User: The target is large ribosomal subunit protein uL29c from Phaeodactylum tricornutum.

Target sequence: MSLPAFTEISSFSNTEISVAIIETENQLFNLRFKKATRQSFKSHEIKNAKRRLAQLKTLLSLRLENLDQKDDNLINTLITN

Starting minibinder: PSLRMKIAKLLMDLTAEAARILMGQPISREELERIIIERFERGAKEIGVDPELARENAPIIARRMIDDVEAVLEERANQ

Here is the predicted structure of the unmutated complex.
């Protein structure tokens, strides 16, 4: 139950994954800032944010080969000789 | 890695950069487009894309990328 739900993110678009990565990085920065300034935080929040970030980055790397049709058209234009 | 894979990686990296900028600071649409265009043209040259093709397509790529990021951010704000 505490493990990140991979099925939740597996349906994300590549843009949604990119945004989620940045949001999680911001969350992680805020948690570390709270720790550094002695504000309230839970240690599991940092660990969970790190795990989610790793999952999102792995999923984005796997999506390199599976761009949607719109990205394929742009890529083809840049390659055409 | 193929040129296709290098372009895909460049596009993924720029999408994250656009998201980081939009989430981190007030910025005009024009300034964000300029940053992404410049970054795309530089990255495209480094990986071997024809500089003329990169320049011709950079504005469309940047606009679509920013539109996509903004749409995602709006949807998440409404949840």

Advisor: Every structure and change in binding described here is a computed prediction, not a measurement.

User: What happens with Met12→Phe and Ala19→Asp, both in the binder's first helix?

Advisor: The design ranks far worse than the start, which remains the incumbent. Met12 originally rests against target Leu60 and Leu64, and Ala19 against target Val19. The new complex cannot be placed reliably. A rigid ring may fit poorly, or a charge may be unwelcome beside valine, but neither swap can be singled out.

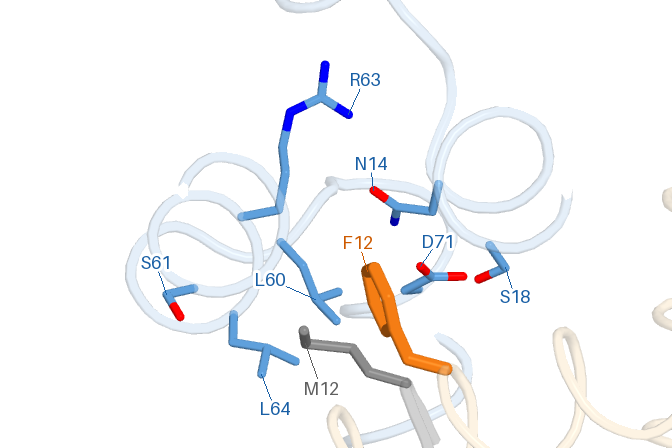
Met12→Phe near target Leu60 and Leu64, with the old side chain gray, the new one orange and target residues blue. Each close-up shows one of several predicted models, with close polar atoms joined by dashes; only those that persist from model to model count as bonds in the text.

User: How about Met5→Ile with Arg20→Met, in the same helix?

Advisor: Together they are predicted to be neutral, and neither is kept. Ile5 only grazes target Leu64, which Met5 lies against. Met20 holds on to target Ile22 but loses arginine's salt bridge to Glu25, while binder Met12 gains contact with target Asn14.

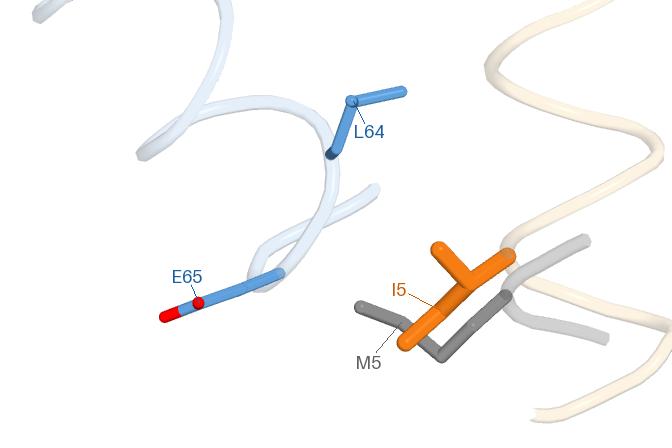
Met5→Ile beside target Leu64 and Glu65.

User: What does Asp68→Tyr do in the third helix?

Advisor: This is expected to be a much weaker binder. The aspartate sits against target Thr15, whereas the tyrosine design has no dependable docking arrangement. The site may not suit a large, uncharged ring.

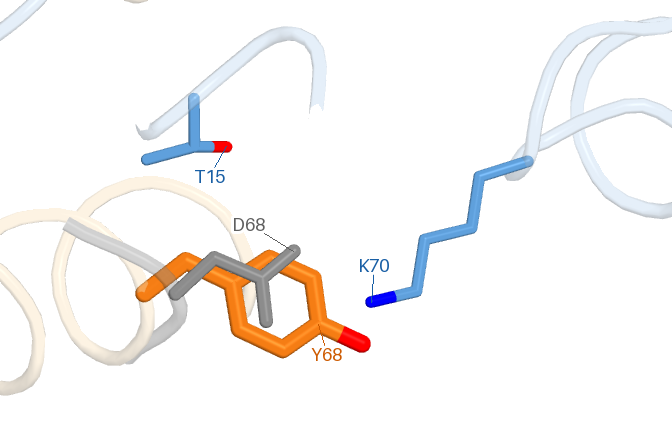
Asp68→Tyr near target Thr15 and Lys70.

User: And Val72→His, a turn further along?

Advisor: It ranks far worse. Val72 nestles against target Thr15, Glu16 and Val19, and with histidine the binder's placement becomes uncertain. That patch probably prefers a compact, nonpolar side chain to a polar ring.

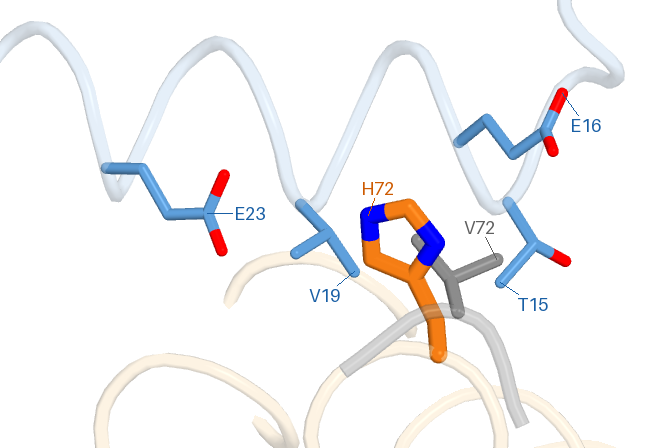
Val72→His with target Thr15, Glu16 and Val19.

User: What about Ile7→Val in the first helix?

Advisor: The ranking is about the same, so Ile7 stays. Isoleucine reaches target Ile75, Leu78 and Ile79, while valine, a carbon smaller, retains only Ile75. The extra reach apparently adds little.

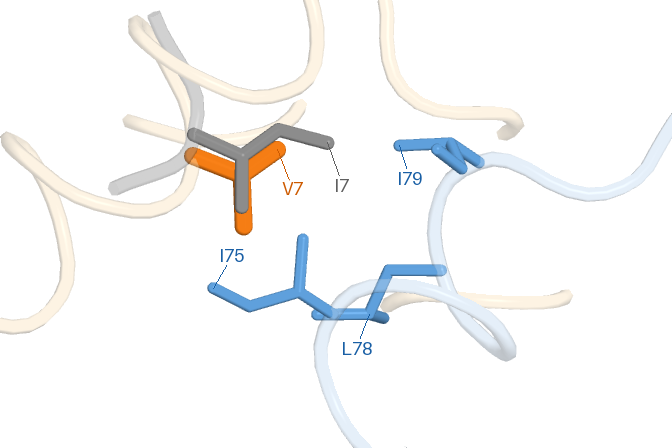
Ile7→Val beside target Ile75, Leu78 and Ile79.

User: How do Phe40→Leu in the second helix and Asn57→Met in the third fare?

Advisor: The pair is predicted to be deleterious. Both original residues meet target Leu78. Leu40 has no lasting contact with the target, although Met57 keeps Leu78 and adds Thr77. Binder Ile7 also loses target Ile79. Removing the aromatic cover from Leu78 could be the cost, though the swaps are not tested separately.

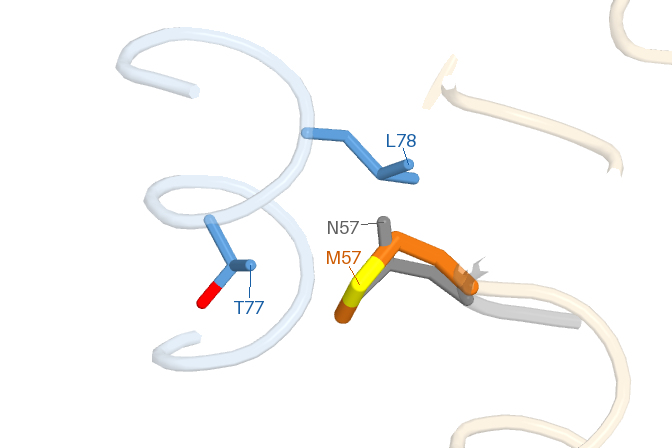
Asn57→Met with target Thr77 and Leu78.

User: What is predicted for Asp68→Met?

Advisor: A weaker binder is expected. Methionine preserves the contact with target Thr15. Elsewhere, binder Ser2 and the Met5 backbone gain hydrogen bonds to the target's own Asp68, while binder Arg4 loses its salt bridge to target Asp72. Since tyrosine also ranks worse here, the negative charge may matter, perhaps because target Lys70 is nearby.

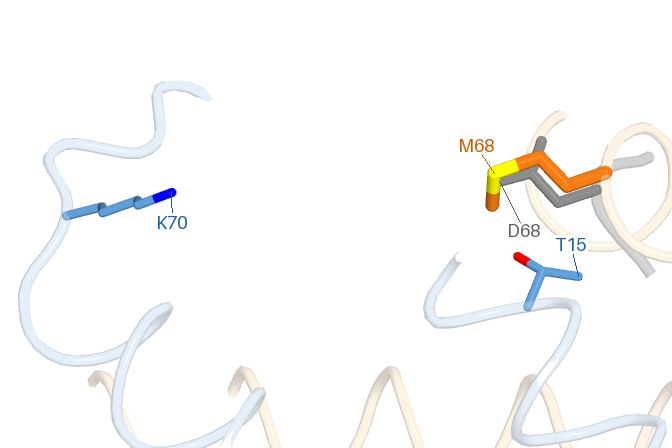
Asp68→Met near target Thr15 and Lys70.

User: And Met5→Pro with Met23→Ala, at opposite ends of the first helix?

Advisor: This design ranks worse, leaving the start as the incumbent. Pro5 keeps only a faint touch on target Leu64, and Ala23 gives up methionine's contacts with target Ile22 and Glu23. Binder Ile7 loses target Ile79 too. Both swaps remove nonpolar surface, and proline can disturb a helix, so either may contribute.

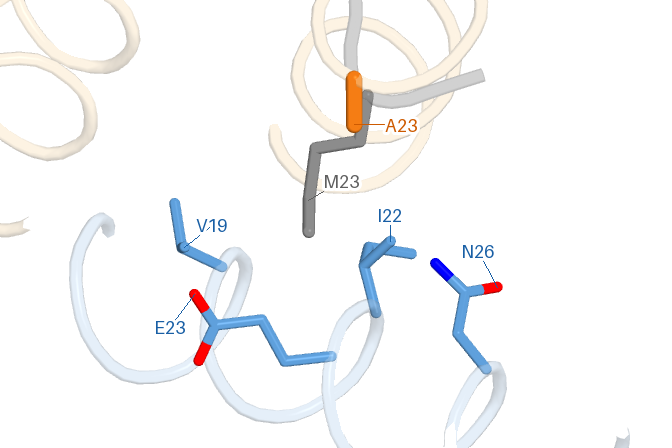
Met23→Ala near target Val19, Ile22 and Glu23.

User: What comes of Arg64→Glu in the third helix?

Advisor: The swap is predicted to be beneficial, and this design becomes the incumbent. Neither side chain touches the target consistently, and binder Arg4 loses contact with target Ile79, so the contacts do not explain the gain. The reversed charge might suit nearby target Lys70 at a distance.

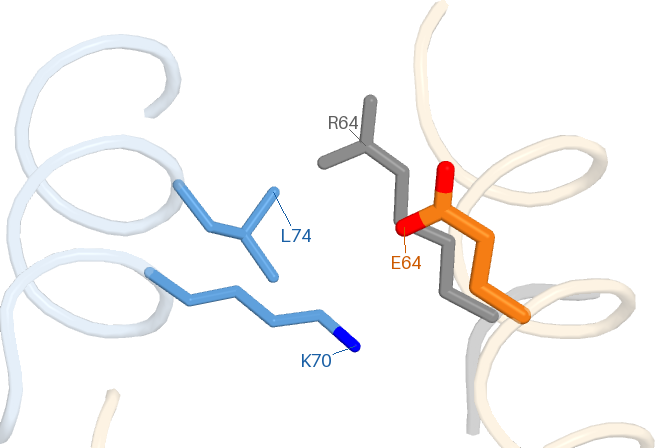
Arg64→Glu near target Lys70 and Leu74.

User: What if Leu3→Ile and Ala16→Leu are added in the first helix?

Advisor: The result is expected to be a stronger binder, and both join Glu64 in the incumbent. Ile3 settles against target Ile79, which Leu3 only skims. Leu16 trades alanine's contact with target Ile22 for Ser18, Ile21 and Leu60. Binder Met23 picks up target Val19 as binder Ala19 loses it, and binder Ile7 and Thr15 lose target Ile79 and Ser18, respectively. A better hydrophobic fit is plausible, but the credit belongs to the pair.

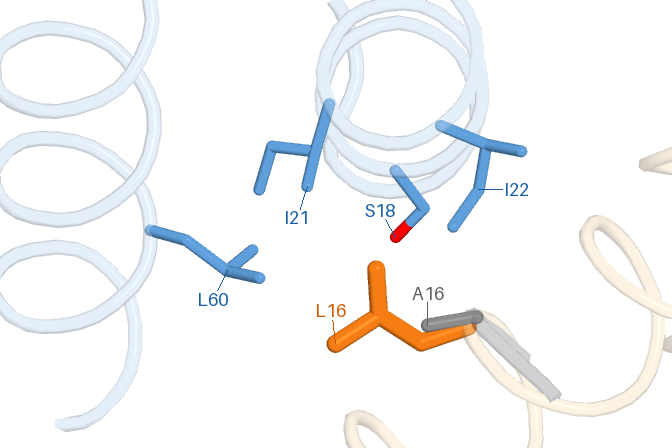
Ala16→Leu among target Ser18, Ile21, Ile22 and Leu60.

User: How does Met65→Arg do in the third helix?

Advisor: It ranks better and is carried into the incumbent. Methionine has no stable partner on the target, whereas arginine forms a salt bridge with target Asp71. Its long, positively charged side chain seems well matched to that acid. Binder Leu11 also gains target Ile75, and binder Ala19 regains target Val19.

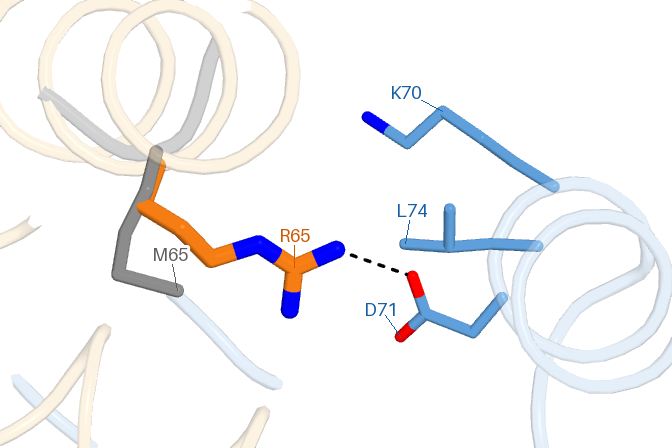
Met65→Arg with target Lys70, Asp71 and Leu74.

User: What about Met5→Leu?

Advisor: The prediction is neutral, and Met5 stays. Both side chains lie against target Leu64, suggesting that either hydrophobic residue serves.

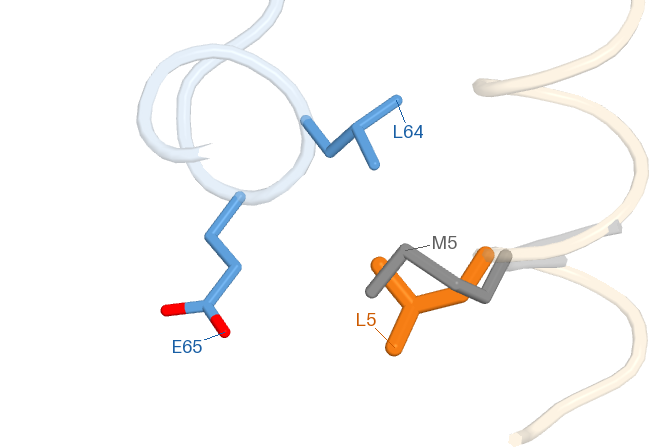
Met5→Leu beside target Leu64 and Glu65.

User: And Arg20→Tyr combined with Val72→His?

Advisor: The combination is predicted to be strongly deleterious. Tyr20 keeps target Ile22 but forfeits the salt bridge to Glu25. His72 retains target Glu16 and Val19 but loses Thr15. Binder Ala19 slips off target Val19, and binder Glu75 is no longer close to the like charge of target Glu16. Histidine is the likelier culprit, since it ranks far worse alone in the starting design, though tyrosine may add to the cost.

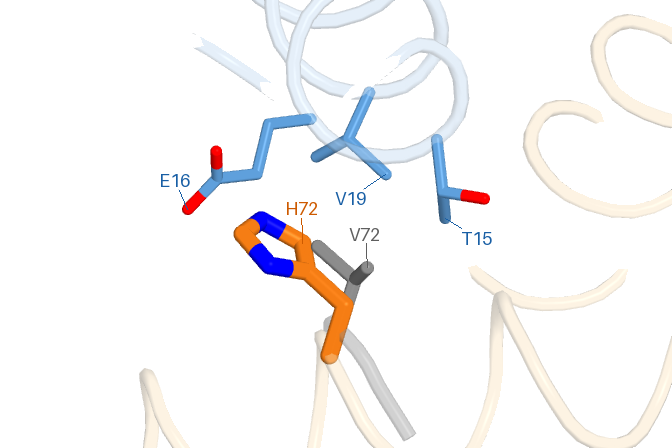
Val72→His near target Thr15, Glu16 and Val19.

User: What does Val69→Glu do in the third helix?

Advisor: It ranks worse than the incumbent. Valine only brushes target Thr15 and Val19, while glutamate presses against Thr15 and hydrogen-bonds to target Ser18. However, binder Thr15 and Asp68 both lose target Thr15, and binder Ala19 shifts from target Val19 to Ser18. The new bond may not repay the cost of unsettling neighbors and partly burying a charge.

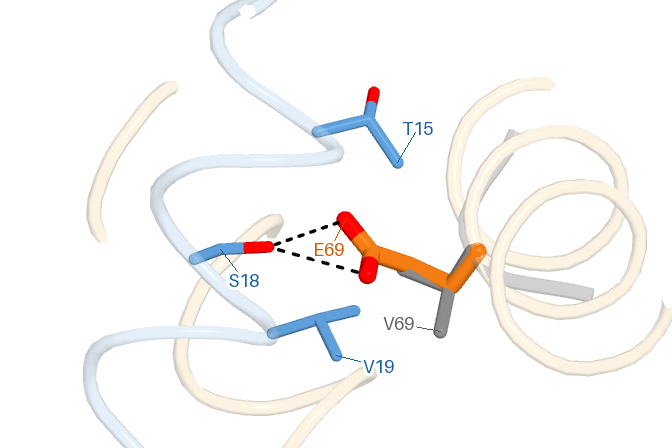
Val69→Glu with target Thr15, Ser18 and Val19.

User: How does Leu16→Val compare?

Advisor: It ranks about level, so Leu16 is retained. Valine keeps target Ser18 but falls short of Ile21 and Leu60. Those contacts therefore seem dispensable, which cautions against crediting them for the earlier paired gain.

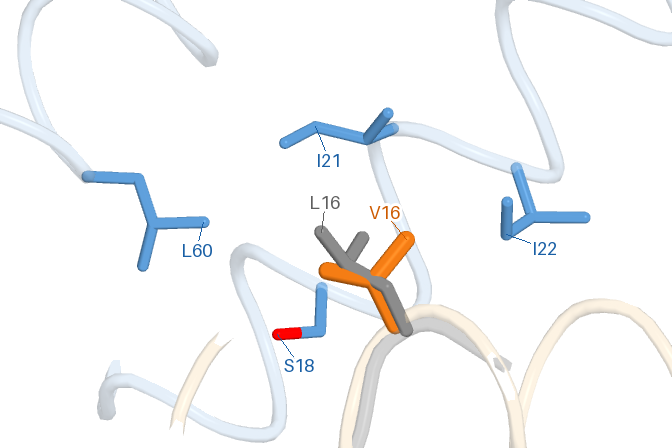
Leu16→Val among target Ser18, Ile21 and Leu60.

User: What about Leu53→Lys in the third helix?

Advisor: This swap is predicted to be neutral and is not adopted. Both residues contact target Leu78. Lysine's hydrocarbon stem can probably stand in for leucine while its charged tip stays in water.

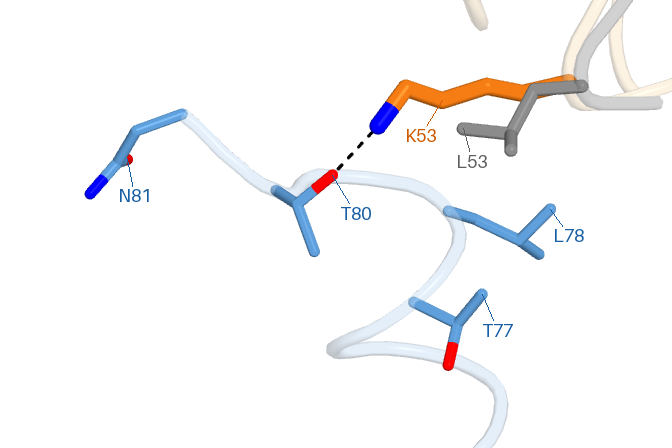
Leu53→Lys near target Thr77 and Leu78.

User: And Met23→Ile?

Advisor: Expected binding is essentially unchanged, and Met23 stays. Methionine spans target Val19, Ile22 and Glu23, while isoleucine meets only Ile22, and binder Leu73 loses target Val19. Reaching Ile22, which alanine fails to do, may be enough here.

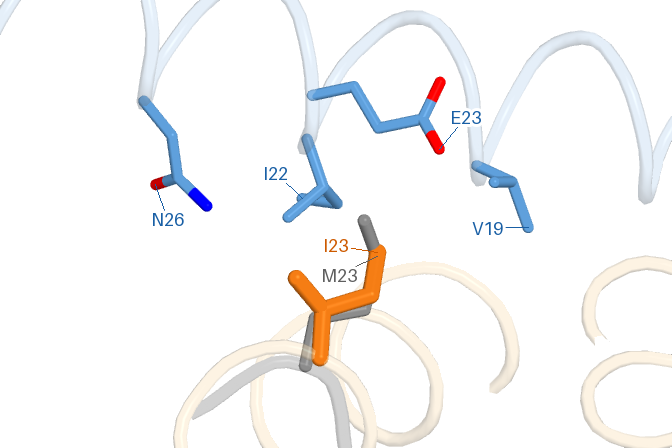
Met23→Ile beside target Val19, Ile22 and Glu23.

User: What happens with Ala8→Arg in the first helix?

Advisor: The design is expected to be a weaker binder. Alanine tucks against target Leu67. Arginine instead meets target Leu64 and Ile75 and forms a salt bridge with Asp72, while binder Leu53 loses target Leu78. Despite the added contacts, a long side chain may keep the helix from seating closely.

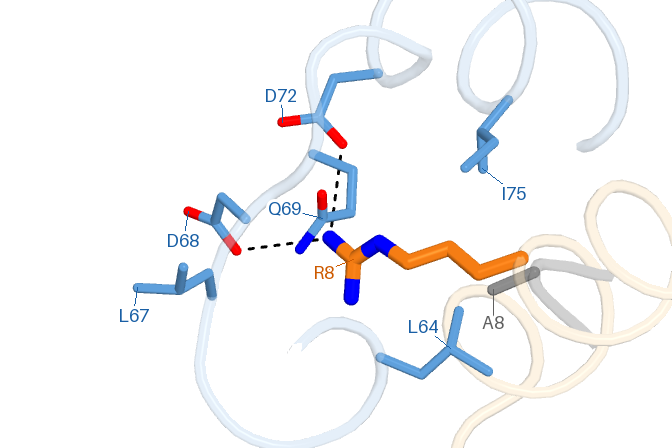
Ala8→Arg among target Leu64, Leu67, Asp72 and Ile75.

User: And Ala8→Ile?

Advisor: That ranks far worse. Isoleucine keeps target Leu67 and adds Leu64 and Ile75, so the contacts alone do not explain the drop. Together with arginine, it suggests a tight space, where a stiff, branched side chain is even harder to accommodate than a flexible one.

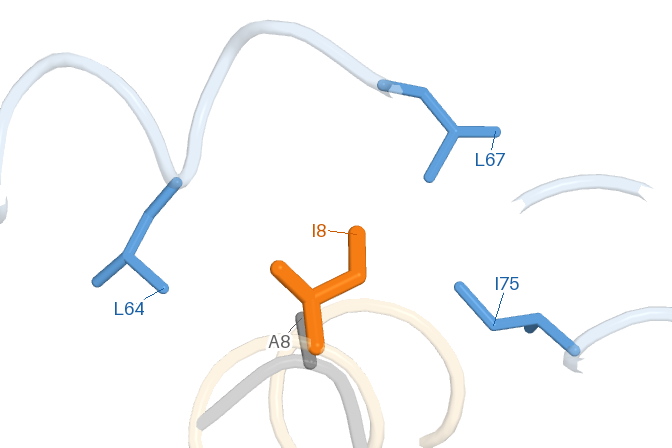
Ala8→Ile among target Leu64, Leu67 and Ile75.

User: Which design is best overall, and what does this target want from a binder?

Advisor: The incumbent carrying Leu3→Ile, Ala16→Leu, Arg64→Glu and Met65→Arg is best. It ranks far better than the start, and its interface is predicted with confidence.

Final sequence: PSIRMKIAKLLMDLTLEAARILMGQPISREELERIIIERFERGAKEIGVDPELARENAPIIARERIDDVEAVLEERANQ

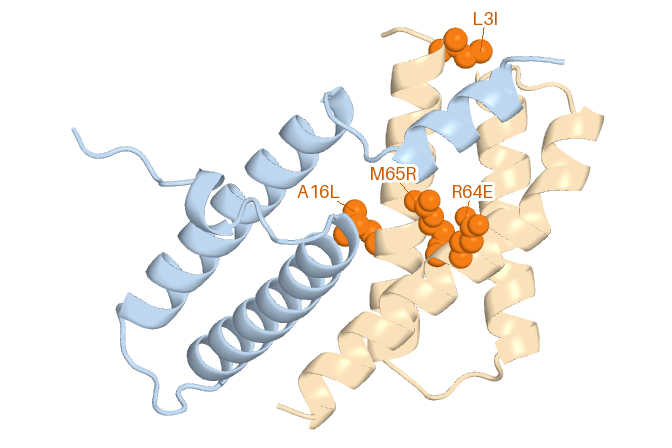
The whole final complex, with the target pale blue, the binder pale orange and side chains that differ from the start as orange spheres.

The predictions favor a broad hydrophobic face. On the binder's first helix, Met5, Ala8 and Met12 cover the target's Leu60, Leu64 and Leu67 patch, while Ile7 and Leu11 meet target Ile75. Binder Phe40, Val49, Leu53 and Asn57 surround target Leu78, and binder Ala19, Met23, Val72 and Leu73 gather around target Val19. The clearest size preferences are for a tiny residue at binder position 8 and a compact, nonpolar one at 72. Met12, Ala19 and Phe40 are prudent to keep, as are Ile3 and Leu16 together, though that support comes from paired swaps.

They also favor complementary charges around that face. Arg65 pairs with target Asp71, binder Asp68 pairs with target Lys70 in the final model, and glutamate is preferred to arginine at binder position 64. Binder Arg4, Arg20 and Arg76 bridge to target Asp72, Glu25 and Glu23, respectively, although the Arg20 bridge appears expendable in one paired design. Binder positions 5, 7, 16, 23 and 53 tolerate substitutes that preserve some hydrocarbon contact.

The predictions disfavor bulk at binder position 8, histidine at 72, glutamate at 69 and large uncharged replacements for Asp68. An added salt bridge or hydrogen bond is no guarantee of a better ranking when existing contacts are lost along the way.